Researcher: An arginine near the end of the target chain meets the binder through a salt bridge, packing and hydrogen bonds all at once. The target is interleukin-1 from Sauria, and the binder is a 70-residue helical minibinder.

Target sequence: IMDLPTPFIFTLRDVKQKVVRLQSNNLVAETSNSDPEKLSVVPNRFVQGKQYPIILGVQGGSSCLSCGTSAQPKLQLEVSNKQIMELFEDKEQATRFTFHNIPEGSTHRFESAAYPGWFLCTSQKSSEPIHITNRMGETEITEFYFNRILT

Starting binder: GKFAYPVNLDVPPGMSESELMFKAMLGILKLYEEKGVSKEKTRERFKRLNKMNSDEAAAFIRELKKEQAQ

Predicted starting complex, target first:
């Protein structure tokens, strides 16, 4: 089988300039000059029909953002017995870990593959966990700067 | 199964670095799946891409486009 690709490194900041950081096993968005969390990113090779399907991890990819393990649409960090690089090859699990990165000029939205129409978002209030919403254009912030870190 | 990567390999001016990276990633995968590029070469292409800046990635996407057309 193909060895896993080297993950790409990105950071997230919402359009209100809140930085996404890991805090106590949750990603939170903070109004802060603190360094953002370095996210590990790989493409999903199995999800069809929309670009750009990606998987997002923290702590070198040992925990990945997921939308597919609950009875209702819910964002969580899954501590997996598989690293993000192993999810790249795992068709059966990939959908719940996949977001479609949708560029719009200089910003990006992230649509859950498991729950079409639900998007990664931040609250207006600082230091709240990031989550997903289907209420586009309302109170939640769904546009992000998604910046590559060259290593 | 058949799949469709809804990526074209055009590189218009002003494309962000993030979009260039994702377009290149999907271009690499498109050639692997559609043109039968080996797993070893596909892995090498991902490793090269991970070290590229925006200008290099744009040029690389153009190379992938030429290969797709062959």
């Amino acid at each position: 089988i193909m060895d896993l690709p080297t993950p790409f490194i990105f950071t997230l900041r919402d359009v209100k300039q809140k930085v996404v950081r890991l805090q106590s096993n949750n990603l939170v968005a903070e109004t802060s000059n603190s360094d953002p969390e370095k996210l590990s990113v790989v493409p999903n090779r199995f999800v069809q029909g929309k670009q750009y399907p990606i998987i997002l991890g923290v702590q070198g990819g040992s925990s990945c953002l997921s939308c597919g393990t609950s009875a209702q649409p819910k964002l969580q960090l899954e501590v997996s017995n598989k690293q993000i690089m192993e999810l790249f090859e795992d068709k059966e699990q990939a959908t719940r870990f996949t977001f479609h990165n949708i560029p719009e000029g200089s910003t990006h939205r992230f649509e859950s593959a498991a729950y079409p129409g639900w998007f990664l978002c931040t609250s207006q209030k600082s230091s709240e966990p990031i989550h997903i919403t289907n209420r586009m254009g309302e109170t939640e912030i769904t546009e992000f700067y998604f910046n590559r870190i060259l290593t | 199964g058949k799949f469709a990567y809804p990526v074209n390999l055009d590189v218009p001016p002003g494309m962000s670095e993030s979009e260039l990276m994702f377009k290149a990633m999907l271009g690499i995968l498109k050639l692997y799946e559609e043109k039968g590029v080996s797993k070893e070469k596909t892995r090498e292409r991902f490793k090269r891409l991970n070290k590229m800046n925006s200008d290099e990635a744009a040029a690389f996407i153009r190379e992938l486009k030429k290969e797709q057309a062959q």

Modeller: That is target R148. It borders a surface rich in aromatics, including target F8, Y52 and F146, which the binder's first two helices cover. Every structure and outcome here is predicted, and none is measured.

Researcher: Take M25→R + A58→V. In helix 1, binder M25 rests against target F8 and P43, while A58 in helix 3 has no consistent contact. What happens?

Modeller: The calculation disfavors the pair relative to the start, which remains our reference. R25 hydrogen-bonds to the backbone of target T6 and V41, and the binder shifts position. A charge probably suits this nonpolar patch poorly, though the two mutations aren't separated.

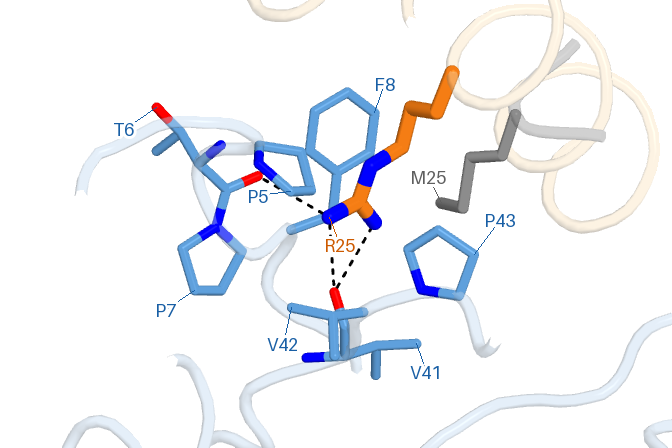
M25→R beside target F8, V41 and P43, with the old side chain gray, the new one orange and target residues blue. These views use one predicted model apiece and draw its polar contacts as dashes; the description keeps to bonds found in a majority of the models.

Researcher: What about K39→R? This helix 2 lysine lies against target I1 and M2.

Modeller: The calculation has no preference, so the lysine stays. Arginine exchanges that packing for a salt bridge with target D3, while hydrogen bonds elsewhere disappear. The gains and losses may cancel.

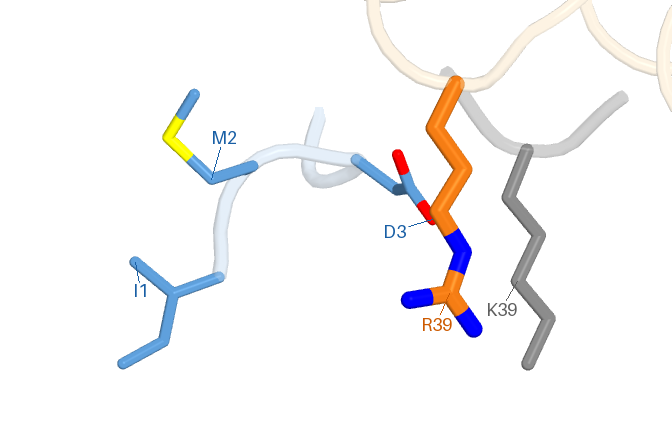
K39→R with target I1, M2 and D3.

Researcher: Binder E17, in helix 1, lies along target R148 and forms a salt bridge with it. How does E17→F fare?

Modeller: It is strongly disfavored. Phenylalanine still contacts R148 but cannot pair with its charge. That suggests the salt bridge matters, and an aromatic ring is a poor substitute here.

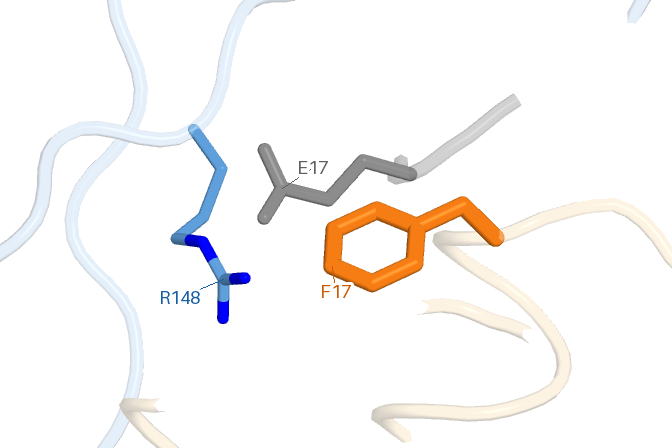
E17→F with target R148.

Researcher: And A57→V, at a helix 3 position with no lasting target contact?

Modeller: This candidate is favored by the calculation and becomes the reference. V57 only grazes target R148, while binder K23 gains contact with target Y52, and binder M25 with target F10. The extra bulk might adjust how helix 1 sits, but the valine's own contact explains little.

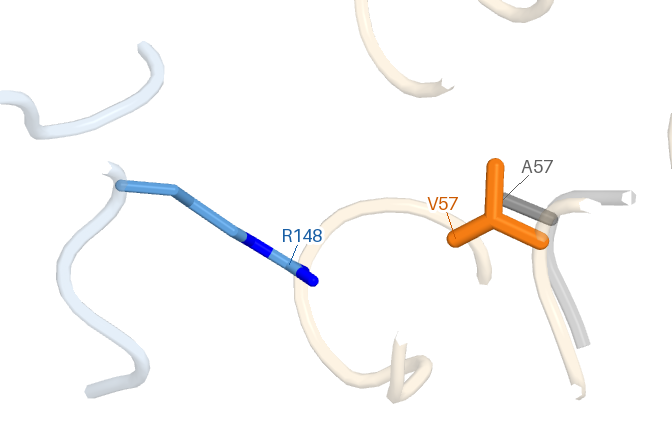
A57→V with target R148.

Researcher: Consider E19→F + L29→M in helix 1. E19 hydrogen-bonds to target Y52 and touches both it and P103, while L29 meets target P43, R45 and F88.

Modeller: Together they are disfavored. F19 adds contact with target N101 but loses the hydrogen bond, and M29 keeps only target F88. Either loss could be responsible.

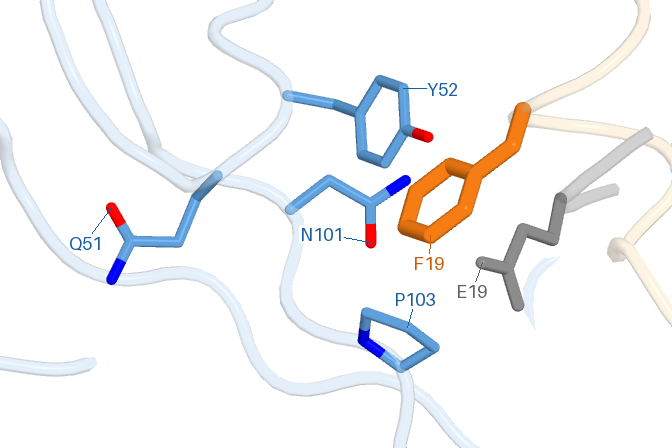
E19→F among target Q51, Y52, N101 and P103.

Researcher: What does E19→L do alone, replacing that same partner of target Y52 and P103?

Modeller: The calculation disfavors it too. Leucine touches both residues but cannot accept a hydrogen bond from the tyrosine. Both nonpolar replacements lack that bond, so the position seems to need a polar tip.

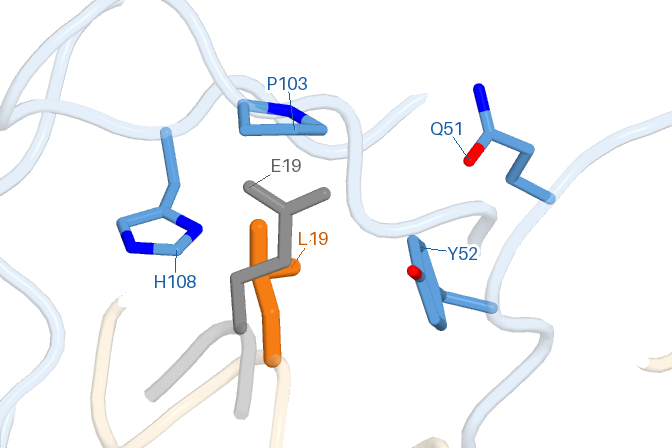
E19→L among target Q51, Y52, P103 and H108.

Researcher: How about M25→L + L26→E? In the reference, M25 contacts target F8, F10 and P43, and its helix neighbor L26 leans on target Y52.

Modeller: That combination is disfavored. L25 no longer reaches target F10. E26 hydrogen-bonds to the backbone of target Y52, but that tyrosine loses its bond to binder E19 and its contact with binder K23. Shorter reach at 25 or a partly buried charge at 26 could account for the result.

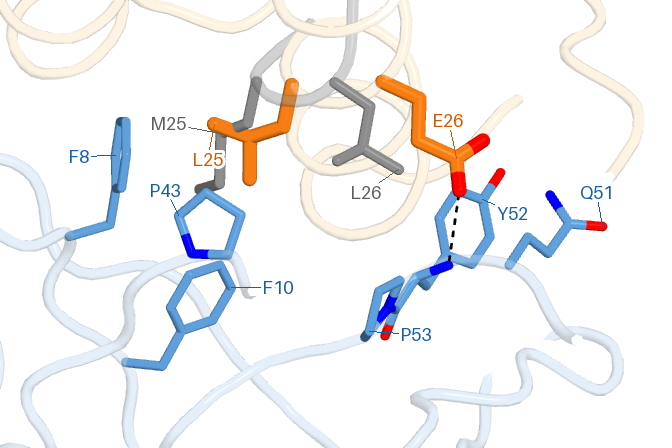
M25→L + L26→E with target F8, F10, P43, Q51, Y52 and P53.

Researcher: In the binder's opening loop, F3 brushes target R45 and A4 has no regular partner. What comes of F3→M + A4→I?

Modeller: The candidate is level with the reference and isn't kept. M3 settles against target F46 and Q48, and I4 skims Q48. Extra packing at this edge apparently adds little.

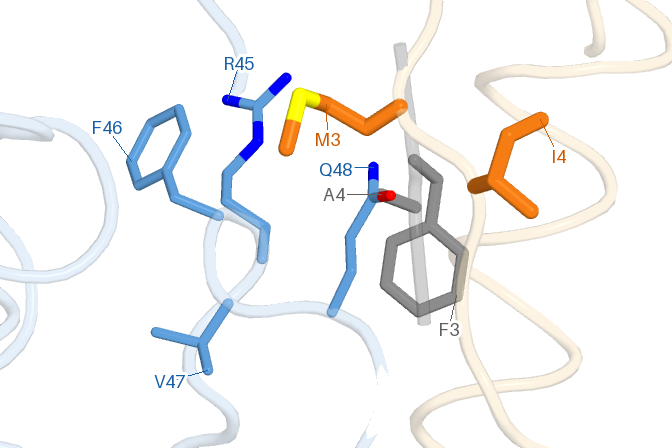
F3→M + A4→I beside target R45, F46, V47 and Q48.

Researcher: And K39→I + M52→Q? K39 touches target I1 and M2, while M52, in the loop after helix 2, hydrogen-bonds through its backbone to target R148.

Modeller: The calculation heavily disfavors them. The binder cannot be placed reliably, so there are no new contacts to interpret, and neither mutation can be singled out.

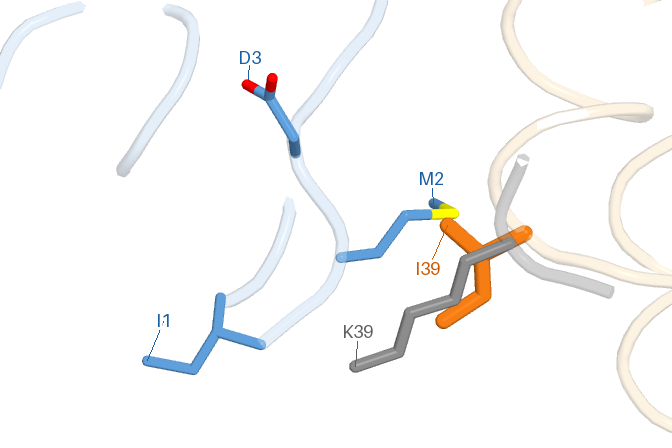
K39→I near target I1, M2 and D3, with the variant overlaid on the earlier design's pose.

Researcher: Binder K23 reaches from helix 1 to lie against target Y52. What about K23→R?

Modeller: It is neither favored nor disfavored, so K23 remains. Arginine adds a hydrogen bond to Y52, but binder F22 loses target N101 and binder M25 loses target F10, plausibly offsetting it.

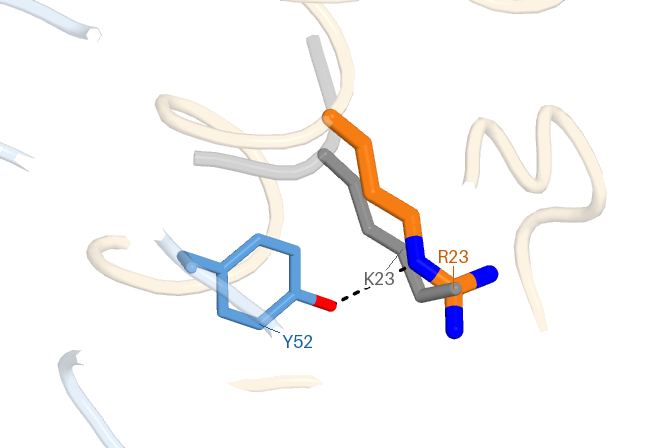
K23→R with target Y52.

Researcher: What if the loop residue that brushes target R45 turns polar, with F3→Q?

Modeller: The calculation is indifferent, and the reference stands. Glutamine makes only glancing contact with target Q48, so the phenyl ring was probably contributing little.

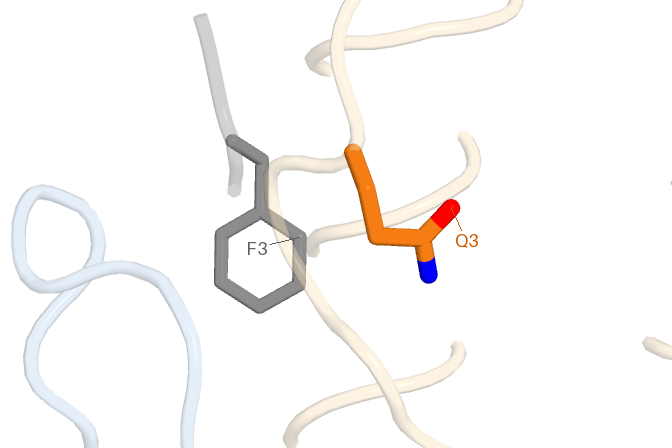
F3→Q, with the old binder overlaid on the new pose and no target residue near enough to draw.

Researcher: And F3→Y, which adds a hydroxyl to that ring beside target R45?

Modeller: Another tie, so F3 stays. Tyrosine lies against target F46 and K91. With such different side chains faring alike, this position appears permissive.

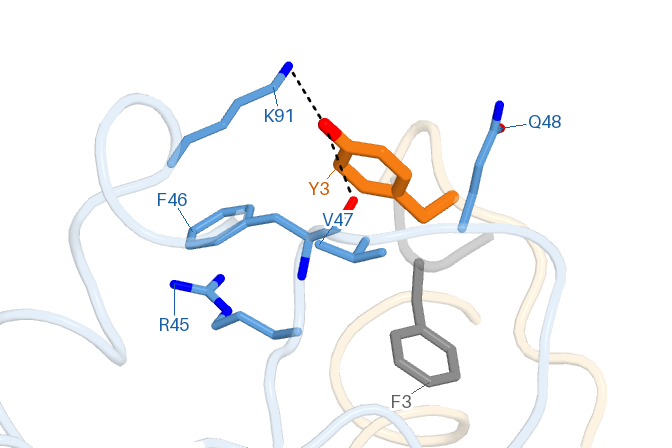
F3→Y near target R45, F46, Q48 and K91, with the old binder overlaid on the new pose.

Researcher: In helix 2, N50 hydrogen-bonds to the backbone of target P7, touches target F8, and bonds through its own backbone to target R148. How does N50→H do?

Modeller: The calculation favors it, and it joins V57 in the reference. Histidine retains the F8 and R148 contacts and trades P7 for target T6, packing against it and hydrogen-bonding to both its backbone and side chain. The ring likely suits this spot by offering a flat surface and polar nitrogens together.

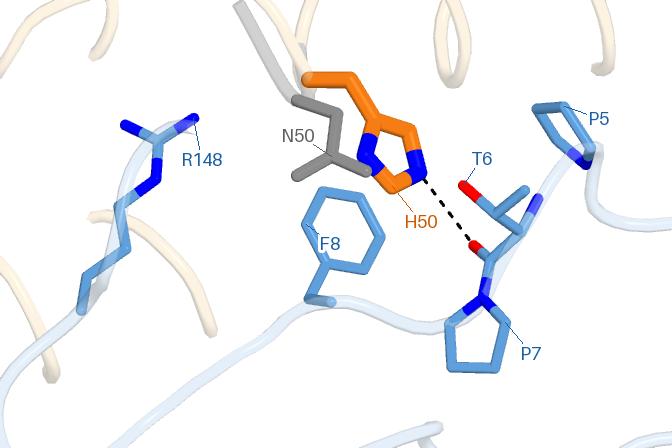
N50→H among target P5, T6, P7, F8 and R148.

Researcher: Its neighbor L49 also rests on target F8 and makes a backbone hydrogen bond to target R148. What follows from L49→R?

Modeller: It is disfavored by a wide margin. Arginine keeps both contacts and adds a hydrogen bond to the backbone of target T6. However, binder S18 loses its bond to target F146, binder Y5 its bond to target R45, and binder M25 its contact with target F10. Accommodating a charge beside F8 may disturb the wider interface.

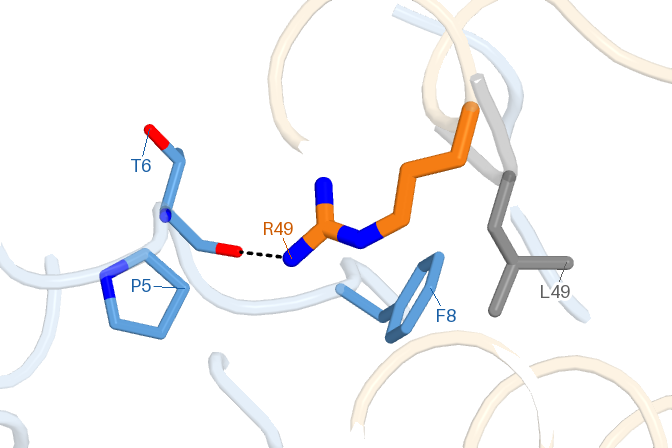
L49→R with target P5, T6 and F8.

Researcher: Consider K47→Q + N53→Q. K47 in helix 2 contacts target P5, and N53 in the following loop just reaches target R148.

Modeller: The result is essentially unchanged, and neither is adopted. Q47 still meets P5, while Q53 grazes target R148 and L150. Glutamine seems to do much the same job as the originals.

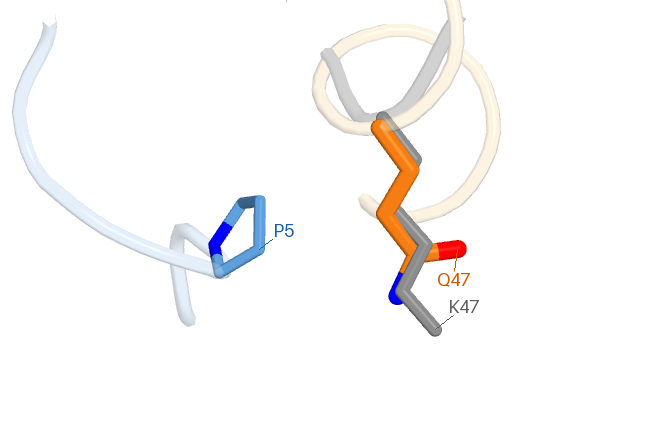
K47→Q with target P5.

Researcher: What of F22→L + Y32→R in helix 1? F22 sits among target F10, V41, Y52, I54, N101 and F146, and Y32 touches target M2.

Modeller: This pair is favored, and both enter the reference. L22 keeps only target Y52, N101 and F146. R32 forms a salt bridge with target D3, despite lying near the positive target R45. Binder K23 now hydrogen-bonds to target Y52, and binder L26 gains target P43 and P53. The new charge pair may help, or the smaller leucine may let the helix settle, but neither is isolated.

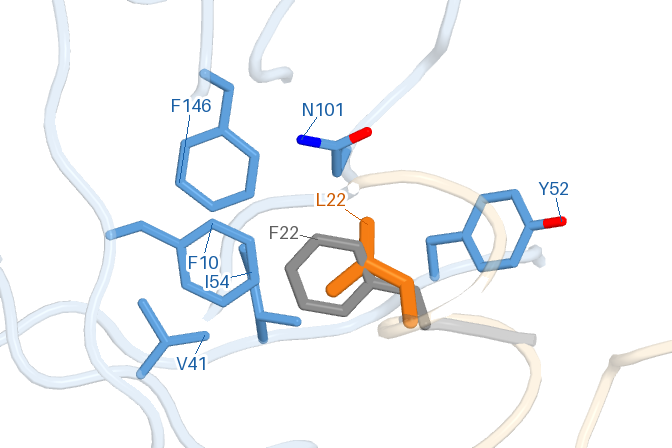
F22→L among target F10, V41, Y52, I54, N101 and F146.

Researcher: And L22→Y + L26→Y? L22 contacts target Y52, N101 and F146, while L26 contacts target P43, Y52 and P53.

Modeller: The calculation disfavors the two tyrosines. They preserve those contacts, with Y22 adding target I54 and Y26 bonding to the backbone of target P53. Yet binder K23 loses its hydrogen bond to Y52, and target R45 loses both binder L29 and its salt bridge with binder E33. The combined bulk may displace the helix.

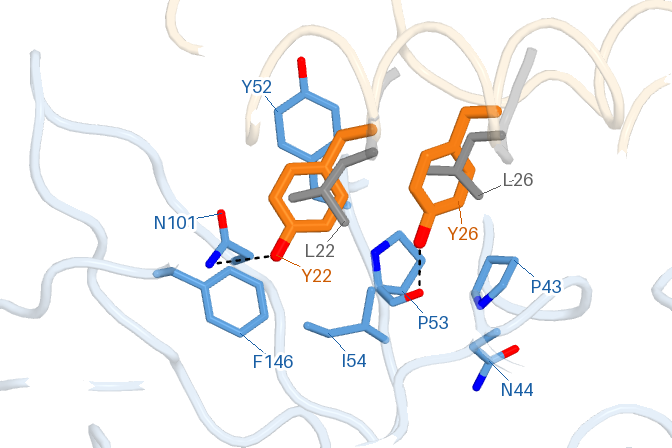
L22→Y + L26→Y with target P43, Y52, P53, I54, N101 and F146.

Researcher: Which design comes out best overall?

Modeller: The one carrying F22→L + Y32→R + N50→H + A57→V. It is strongly favored over the start, and its interface is predicted with confidence.

Final binder: GKFAYPVNLDVPPGMSESELMLKAMLGILKLREEKGVSKEKTRERFKRLHKMNSDEVAAFIRELKKEQAQ

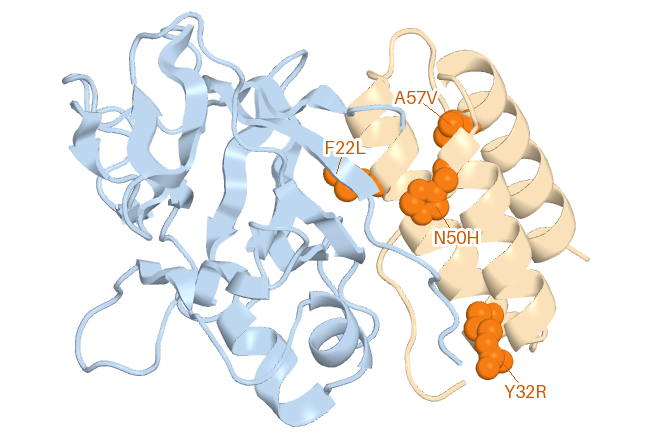
The whole final complex, with the target pale blue, the binder pale orange and side chains that differ from the start as orange spheres.

Researcher: So what does this target want from a binder?

Modeller: The predictions favor a nonpolar center with specific polar partners around it. Binder L22, M25, L26 and L29 cover the surface formed by target F8, P43, Y52, F88 and F146, while binder F46 and L49 also close around F8. Around them, the preference is for an acid at binder 17 facing target R148, a hydrogen-bond acceptor at 19 facing target Y52, and histidine at 50 facing target T6. Valine at 57 is favored, perhaps indirectly. Binder R32 and E33 pair with target D3 and R45, though R32 is supported only together with L22.

The predictions argue against nonpolar replacements at binder 17 and 19, and against arginine at 49. Less certainly, because those mutations come in pairs, they discourage charges at 25 or 26 and tyrosines at both 22 and 26. Binder position 3 tolerates varied side chains. An added hydrogen bond appears to offer little when it costs established contacts elsewhere.